# Side-chain swaps in a minibinder against Helicobacter PurS

The target was the phosphoribosylformylglycinamidine synthase subunit PurS from Helicobacter.

Target sequence: MRYDIAIEVSTRDGVLNPESKAILQALQGHDFAVSKLTMNKRFYLTLEAKDKVEAQNLAKDMCEDFLANPIIQDYTIKVQEA

Starting binder sequence: SKEELKAKMAKEWEEFRLNYTAQFDELIKELAEAGVDPKKLKRKKKNFRRYLAEIEATYSRVIEAL

Structure prediction before any mutation:
Amino acid sequence: MRYDIAIEVSTRDGVLNPESKAILQALQGHDFAVSKLTMNKRFYLTLEAKDKVEAQNLAKDMCEDFLANPIIQDYTIKVQEA
Amino acid sequence: SKEELKAKMAKEWEEFRLNYTAQFDELIKELAEAGVDPKKLKRKKKNFRRYLAEIEATYSRVIEAL
């Protein structure tokens, strides 16, 4: 069966996101009055799996091995039958 | 000054890179000792290097734009 999957990758709570900090400092260096900046990535994909549990496990493997950095980032997975 | 900000940002990136590399190396060592499949470890290493390269590219771009 086909499954539509939405993945959001975000910085783990309590962890400094160096990319967000670099961008924020550069904006402030250009005199923008910005006090906070956060960045997340969203991935939308469709895959074939036997059932929803298999689809969730495949998505988890993609996050753990490819889409997210386990030291700094968390991820959320939403699976829906296509 | 812009030069002071550039130097601060470059130092900050180096500190992040070293710190997260040390934490990642420790994680890989623990996973290897736990018997995790070497193919999975190789993928995790490749993903980590890609992540660092993406952040380094962002630092370079924003510093250049100052």

All structures and binding effects described here were computed, and none was measured.

## Trial 1: T58S/A65I

With T58S/A65I, both in the binder's second helix, predicted binding was weaker than for the starting design, which remained the incumbent. Binder Thr58 had hydrogen-bonded to target Glu19 and rested against Glu19 and Ile23, while the backbone of binder Ala65 had hydrogen-bonded to target His30. The variant could not be placed reliably on the target, and the effects of the swaps could not be separated.

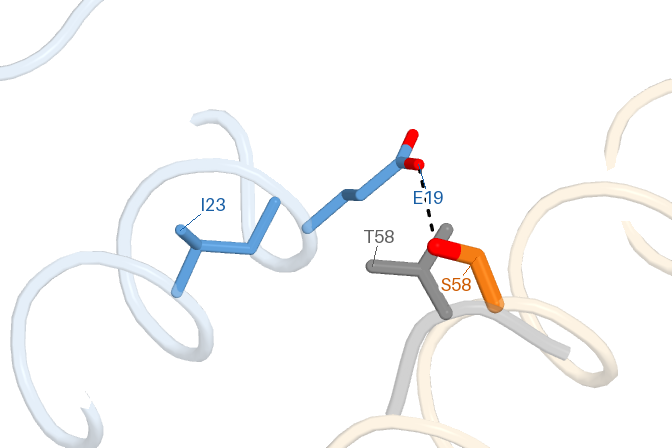
T58S is shown with the old side chain in gray, the new one in orange, and target Glu19 and Ile23 in blue. Here and below, any dashes link polar atoms that lie close in one sampled model; the text follows the consensus of the predictions, so the two can differ.

## Trial 2: L5I/E12V

L5I/E12V, in the first helix, underperformed in silico and was dropped. Binder Leu5 had lain against target Gln25, and binder Glu12 had formed a salt bridge with target Lys21 and a hydrogen bond with Gln25. Valine can form neither, but no dependable model of the complex emerged to test that explanation.

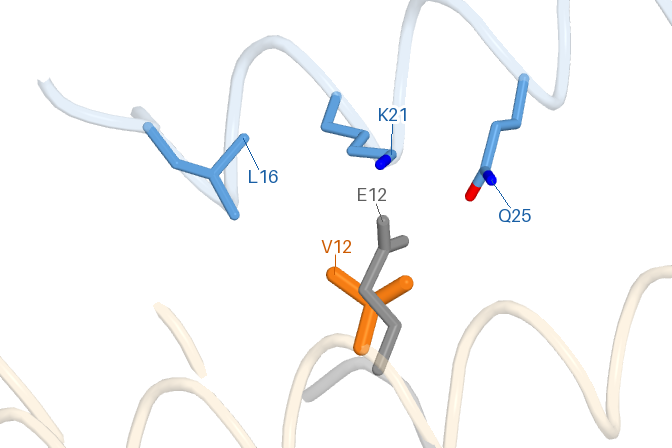
E12V is shown with target Leu16, Lys21 and Gln25.

## Trial 3: F24W

F24W left predicted binding essentially unchanged and was not kept. Phe24, in the binder's first helix, had contacted target Ile71, and the larger tryptophan also reached Pro70 in the same loop. Binder Asn47 gained a hydrogen bond to the backbone of target Phe66, but these additions brought no evident benefit.

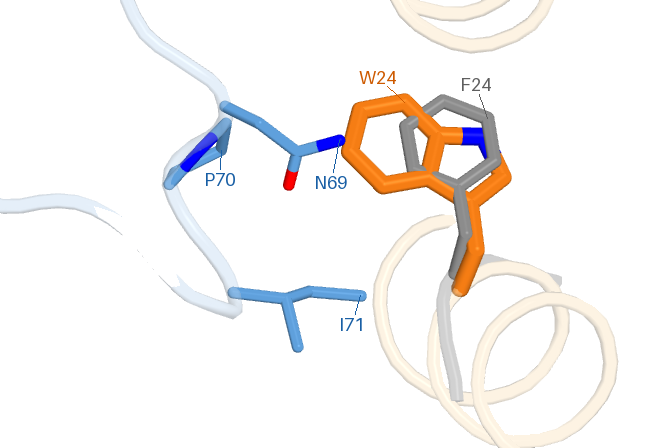
F24W appears beside target Asn69, Pro70 and Ile71.

## Trial 4: I55V

I55V outperformed the starting design in silico and became the incumbent. In the binder's second helix, Ile55 had rested on target Pro18, whereas valine contacted both Pro18 and Glu19. The shorter branched side chain may have sat more closely against the start of this target helix.

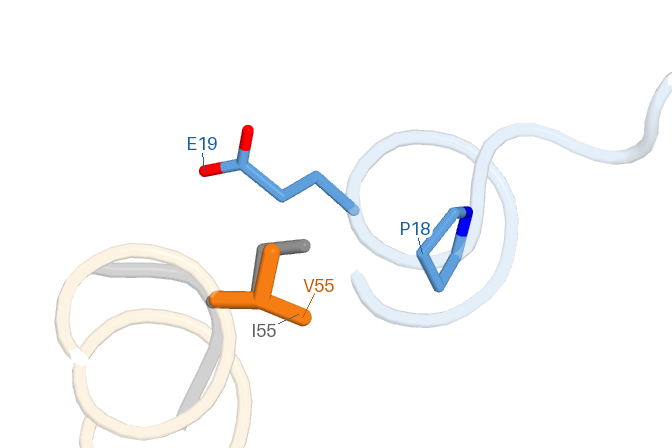
I55V is shown with target Pro18 and Glu19.

## Trial 5: W13A/V55I

W13A/V55I was predicted to bind about as well as the incumbent, which stayed in place. Binder position 13 made no persistent target contact with either side chain, and restoring Ile55 removed its contact with target Glu19. Binder Phe24 also left target Ile71, but binder Phe16 reached target Lys21, and binder Tyr20 engaged target Pro18 and the Leu16 backbone. These gains may have offset the loss of valine.

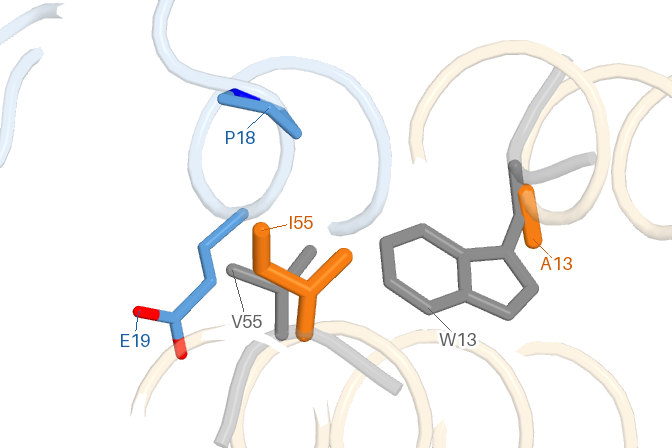
V55I and W13A are shown with target Pro18 and Glu19.

## Trial 6: F16L

The predicted effect of F16L, in the first helix, was neutral, and the swap was set aside. Leucine only grazed target Pro18, where binder Phe16 had packed. Binder Tyr20 exchanged its contact with target Ile71 for a hydrogen bond to the backbone of target Leu16. An aromatic ring at binder position 16 appeared dispensable.

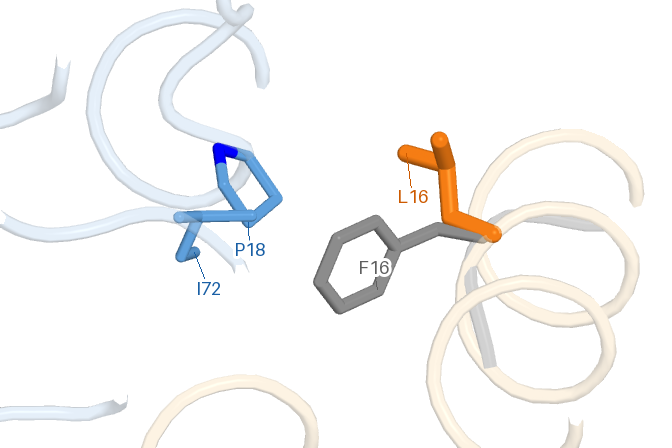
F16L appears with target Pro18 and Ile72.

## Trial 7: F16E/F24H

F16E/F24H roughly matched the incumbent in silico and was not adopted. Binder Glu16 replaced packing against target Pro18 with a salt bridge to Lys21, while binder His24 only brushed target Ile71. Binder Trp13 and Tyr20 now covered Pro18, and Tyr20 left Ile71 and hydrogen-bonded to the target Leu16 backbone. The new contacts plausibly compensated for the missing phenylalanines.

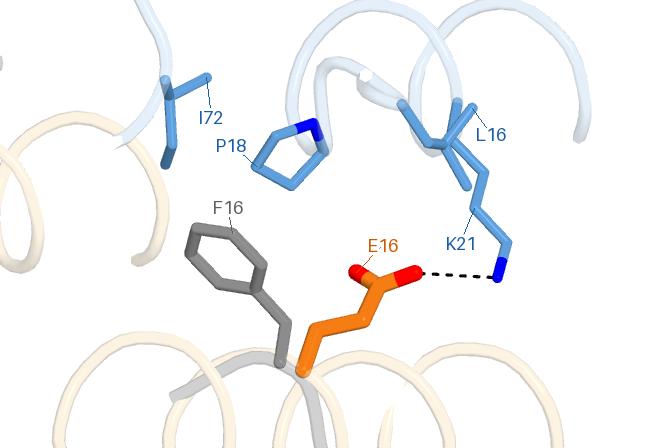
F16E is shown with target Leu16, Pro18, Lys21 and Ile72.

## Trial 8: T58I

T58I was predicted to bind far worse and was rejected. Isoleucine preserved the branching of binder Thr58 but added bulk and removed the hydroxyl that had bonded to target Glu19. No reliable bound arrangement was obtained, although this isolated swap suggested that the site favored a small, polar side chain.

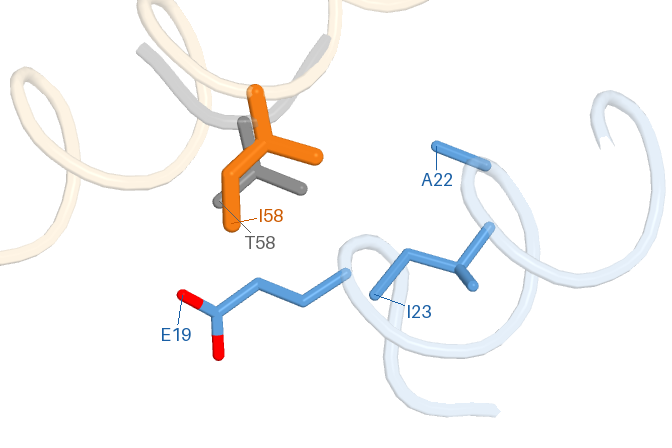
T58I is shown with target Glu19, Ala22 and Ile23.

## Trial 9: L5Q/R50Q

L5Q/R50Q had a negative predicted effect and was discarded. Binder Gln5 kept only a trace of leucine's contact with target Gln25. In the binder's second helix, Gln50 lost the marginal contact that arginine had made with target Phe66. Either loss, or the removal of positive charge, could have contributed.

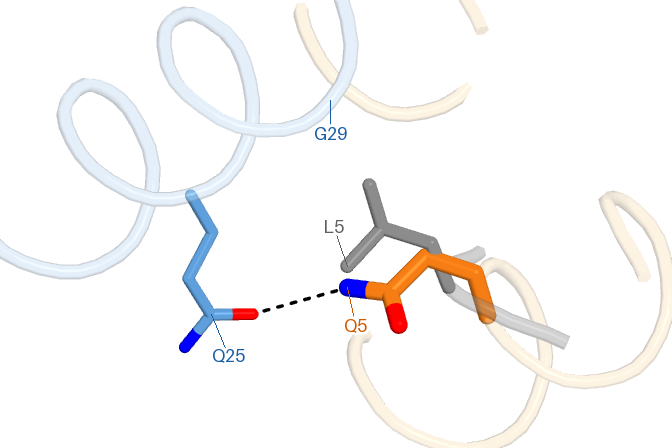
L5Q appears with target Gln25 and Gly29.

## Trial 10: T58F/A65D

Predicted binding was weaker with T58F/A65D, so the incumbent stood. Binder Phe58 still lay against target Glu19 and Ile23 but lacked threonine's hydrogen bond, and binder Asp65 lost the backbone bond to target His30. The salt bridge from binder Glu54 to target Lys41 also disappeared, as did the contact of binder Val62 with target Ala26. The swaps together may have unseated this end of the second helix.

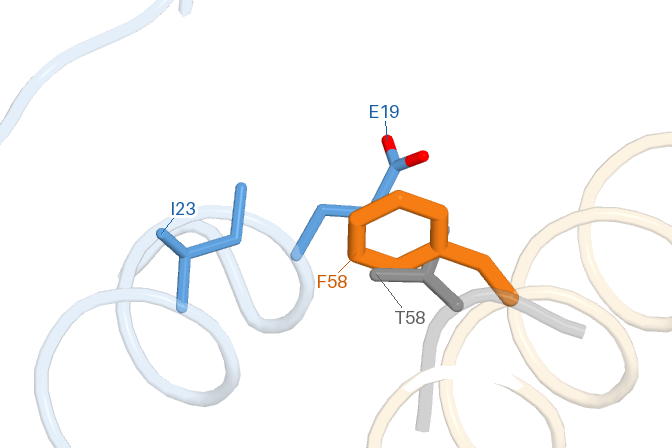
T58F is shown with target Glu19 and Ile23.

## Trial 11: T58Y/Y59H

T58Y/Y59H underperformed in silico and was not retained. Binder Tyr59 had hydrogen-bonded to the backbone of target Pro18 and leaned on Pro18 and Ala22. Histidine may have been too short for that role, or tyrosine too bulky to replace binder Thr58, but the variant's placement was too uncertain to tell.

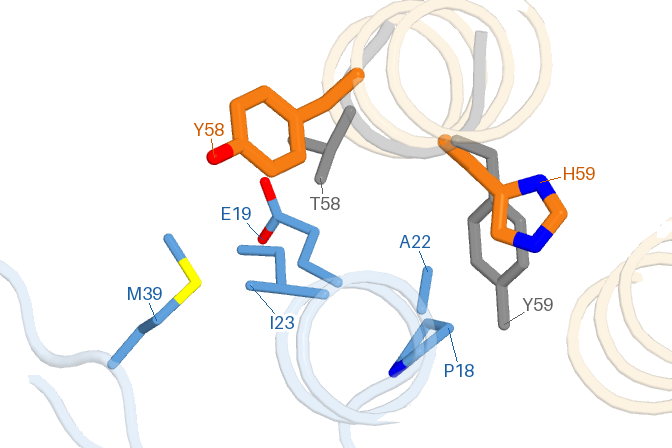
T58Y and Y59H appear with target Pro18, Glu19, Ala22, Ile23 and Met39.

## Trial 12: K44R

K44R, in the second helix, made little difference to predicted binding and was not kept. Arginine preserved the salt bridges of binder Lys44 with target Glu64 and Asp65, although binder Gln23 lost contact with target Ile71. Either basic residue appeared to suit this acidic patch.

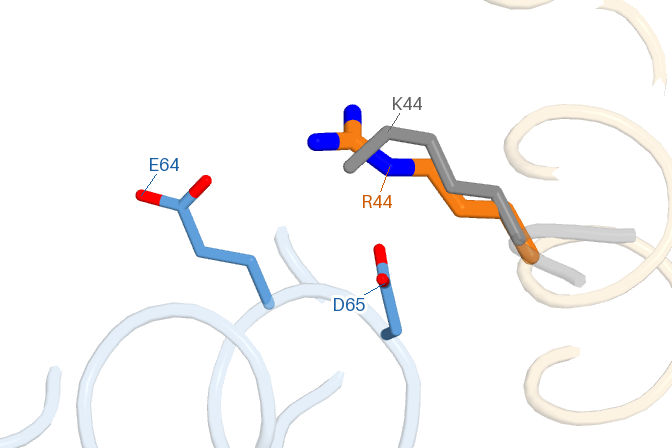
K44R is shown with target Glu64 and Asp65.

## Trial 13: Y51F

Y51F performed on a par with the incumbent in silico and did not replace it. Like Tyr51 in the binder's second helix, phenylalanine lay against target Asn69 and Ile72, and binder Phe16 added a contact with target Leu16. The tyrosine hydroxyl therefore seemed to contribute little.

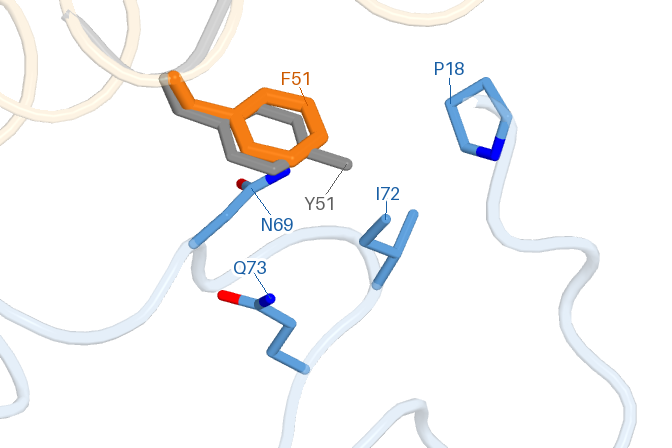
Y51F appears with target Pro18, Asn69, Ile72 and Gln73.

## Trial 14: K40R/A65S

The predicted effect of K40R/A65S was positive, and both swaps joined I55V in the new incumbent. Binder Arg40 kept lysine's salt bridges to target Asp61 and Asp65. Binder Ser65 retained the backbone hydrogen bond to target His30 and added a side-chain bond to it. Next to it, binder Leu66 moved from target Ala26 to Gly29 and His30, while binder Tyr51 lost contact with target Asn69. The serine hydroxyl offered a plausible explanation, but neither swap was tested alone.

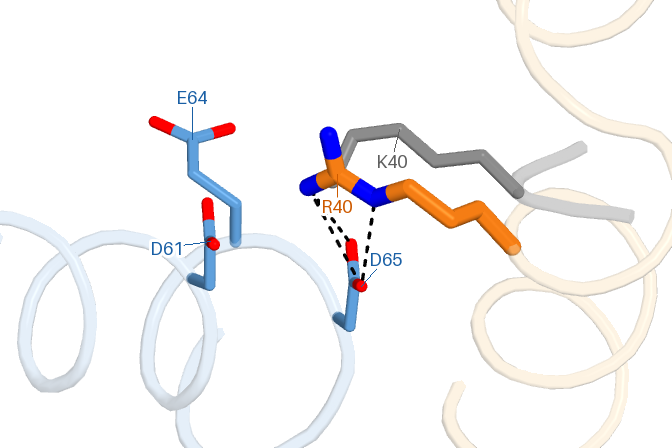
K40R is shown with target Asp61, Glu64 and Asp65.

## Trial 15: V55I/T58A

With V55I/T58A, predicted binding was far weaker, and the pair was rejected. No trustworthy complex was obtained. Binder Val55 and Thr58 had both contacted target Glu19, and alanine could not supply threonine's hydrogen bond. That loss fitted the earlier sensitivity of position 58, though the return to Ile55 may have added to the cost.

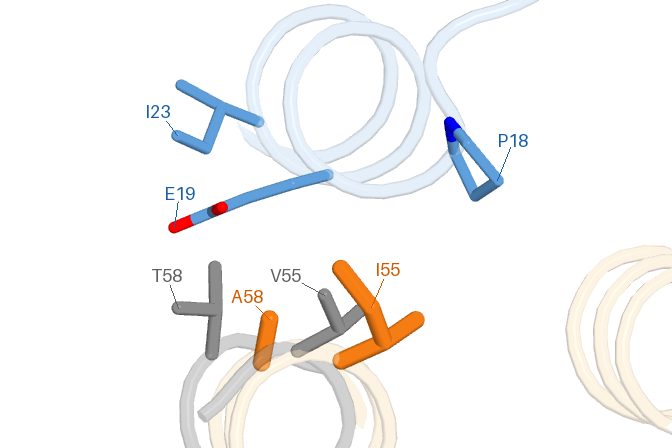
V55I and T58A are shown with target Pro18, Glu19 and Ile23.

## Trial 16: L27Y/K44E

L27Y/K44E was predicted to bind worse and was dropped. In the binder's first helix, Tyr27 extended leucine's contact with target Ile71 to Pro70. Binder Glu44 lost lysine's salt bridge to target Asp65 and its hydrogen bond to the Glu64 backbone, and placed a negative charge near Asp65. Repulsion was the likelier cause, although the paired swaps could not establish it.

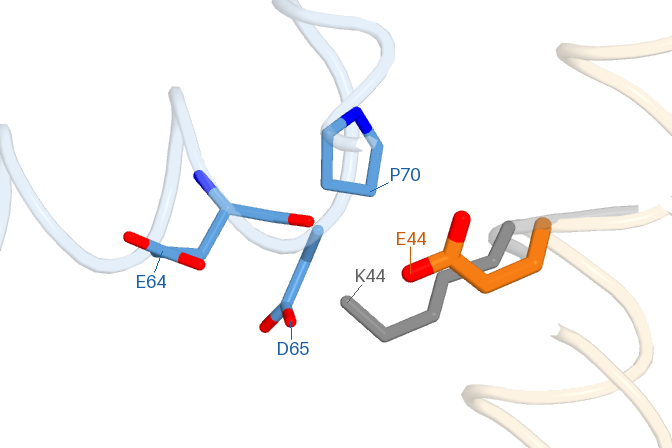
K44E appears with target Glu64, Asp65 and Pro70.

## Trial 17: Y20Q

Y20Q outperformed the incumbent in silico by a wide margin and was carried forward. Tyr20, in the binder's first helix, had rested on target Ile72, whereas glutamine hydrogen-bonded to target Asn69 and lay against Ile71. Binder Phe48 and Tyr51 both gained contact with Asn69, while binder Phe24 left Ile71 and Tyr51 left Ile72. The slimmer amide probably gave this target loop a polar partner and let the nearby rings settle around it.

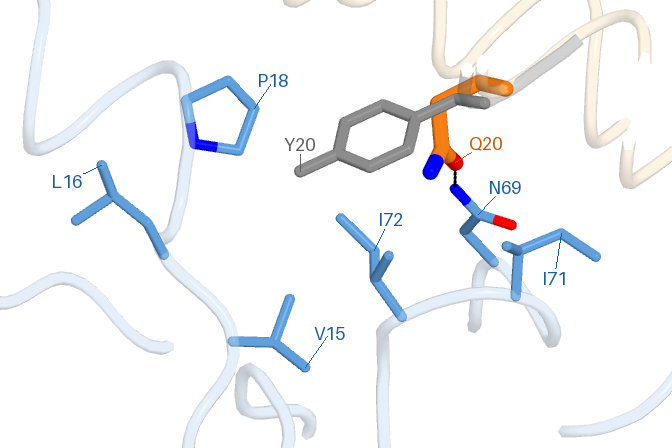
Y20Q is shown with target residues including Pro18, Asn69, Ile71 and Ile72.

## Trial 18: R43V/N47I

R43V/N47I, in the second helix, had a strongly negative predicted effect and was discarded. Binder Arg43 had formed a salt bridge with target Asp65, binder Asn47 had hydrogen-bonded to the target Ala68 backbone, and both had packed against Asp65 and Phe66. Their hydrophobic replacements touched only Phe66. Binder Arg40, Phe48 and Leu66 also lost contact with target Asp61, Asn69 and His30, respectively, suggesting that the polar pair had helped position the whole helix.

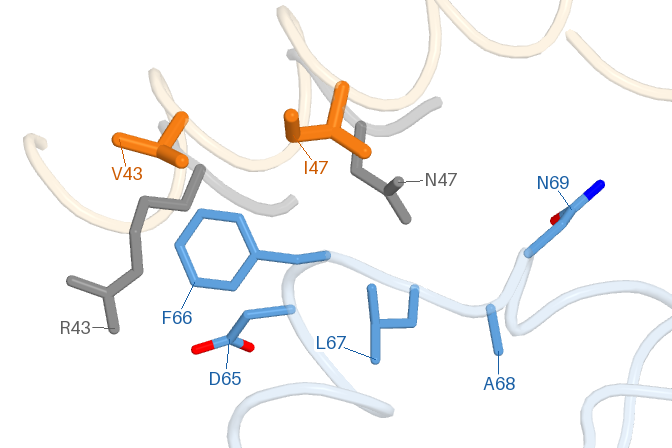
R43V and N47I appear with target Asp65, Phe66, Leu67, Ala68 and Asn69.

## Trial 19: L27Y

L27Y alone left predicted binding about the same and was not adopted. Tyrosine contacted target Pro70 and Ile71, as binder Leu27 did in this incumbent, and binder Phe24 returned to Ile71. This pointed to K44E as the harmful swap in trial 16, although the binder had since acquired Y20Q.

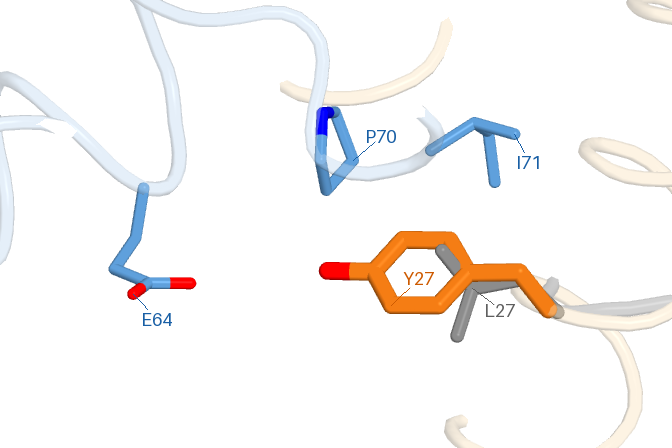
L27Y is shown with target Glu64, Pro70 and Ile71.

## Final design: Y20Q/K40R/I55V/A65S

The best design carried Y20Q/K40R/I55V/A65S. It was predicted to bind far better than the starting design, and its interface was modelled with confidence.

Final binder sequence: SKEELKAKMAKEWEEFRLNQTAQFDELIKELAEAGVDPKRLKRKKKNFRRYLAEVEATYSRVIESL

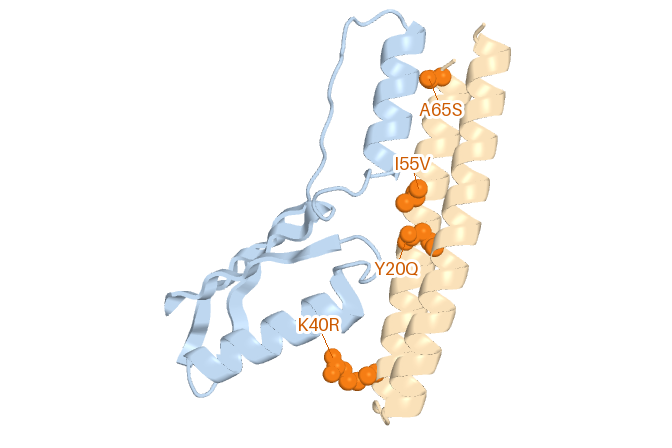
The whole final complex is shown with the target in pale blue, the binder in pale orange, and side chains that differ from the start as orange spheres.

## What the predictions favored

Opposite the target's acidic Asp61, Glu64 and Asp65, the predictions favored basic residues at binder positions 40, 43 and 44, with Asn47 bonding to the adjacent target backbone. At the target loop from Asn69 to Ile72, glutamine at binder position 20 gave the largest predicted gain, flanked by aromatic residues at 48 and 51 and leucine or tyrosine at 27.

Along the target helix from Pro18 to His30, the favored binder had a compact valine at 55, threonine at 58, and Tyr59 and Val62 for packing. Binder Ser65, introduced together with Arg40, hydrogen-bonded to target His30. Binder Leu5, Lys8, Met9 and Glu12 gathered around target Gln25, while positions 16 and 24 tolerated varied side chains.

The predictions argued against replacing binder Thr58, since every variant lacking it fared worse, although only T58I was tested alone. They also disfavored hydrophobic replacement of the binder's Arg43 and Asn47 together and, less directly, an acidic residue at position 44. Extra aromatic bulk at positions 24 and 27 brought no predicted gain, which suggested that well-placed hydrogen bonds, complementary charge and close fit mattered more than side-chain size.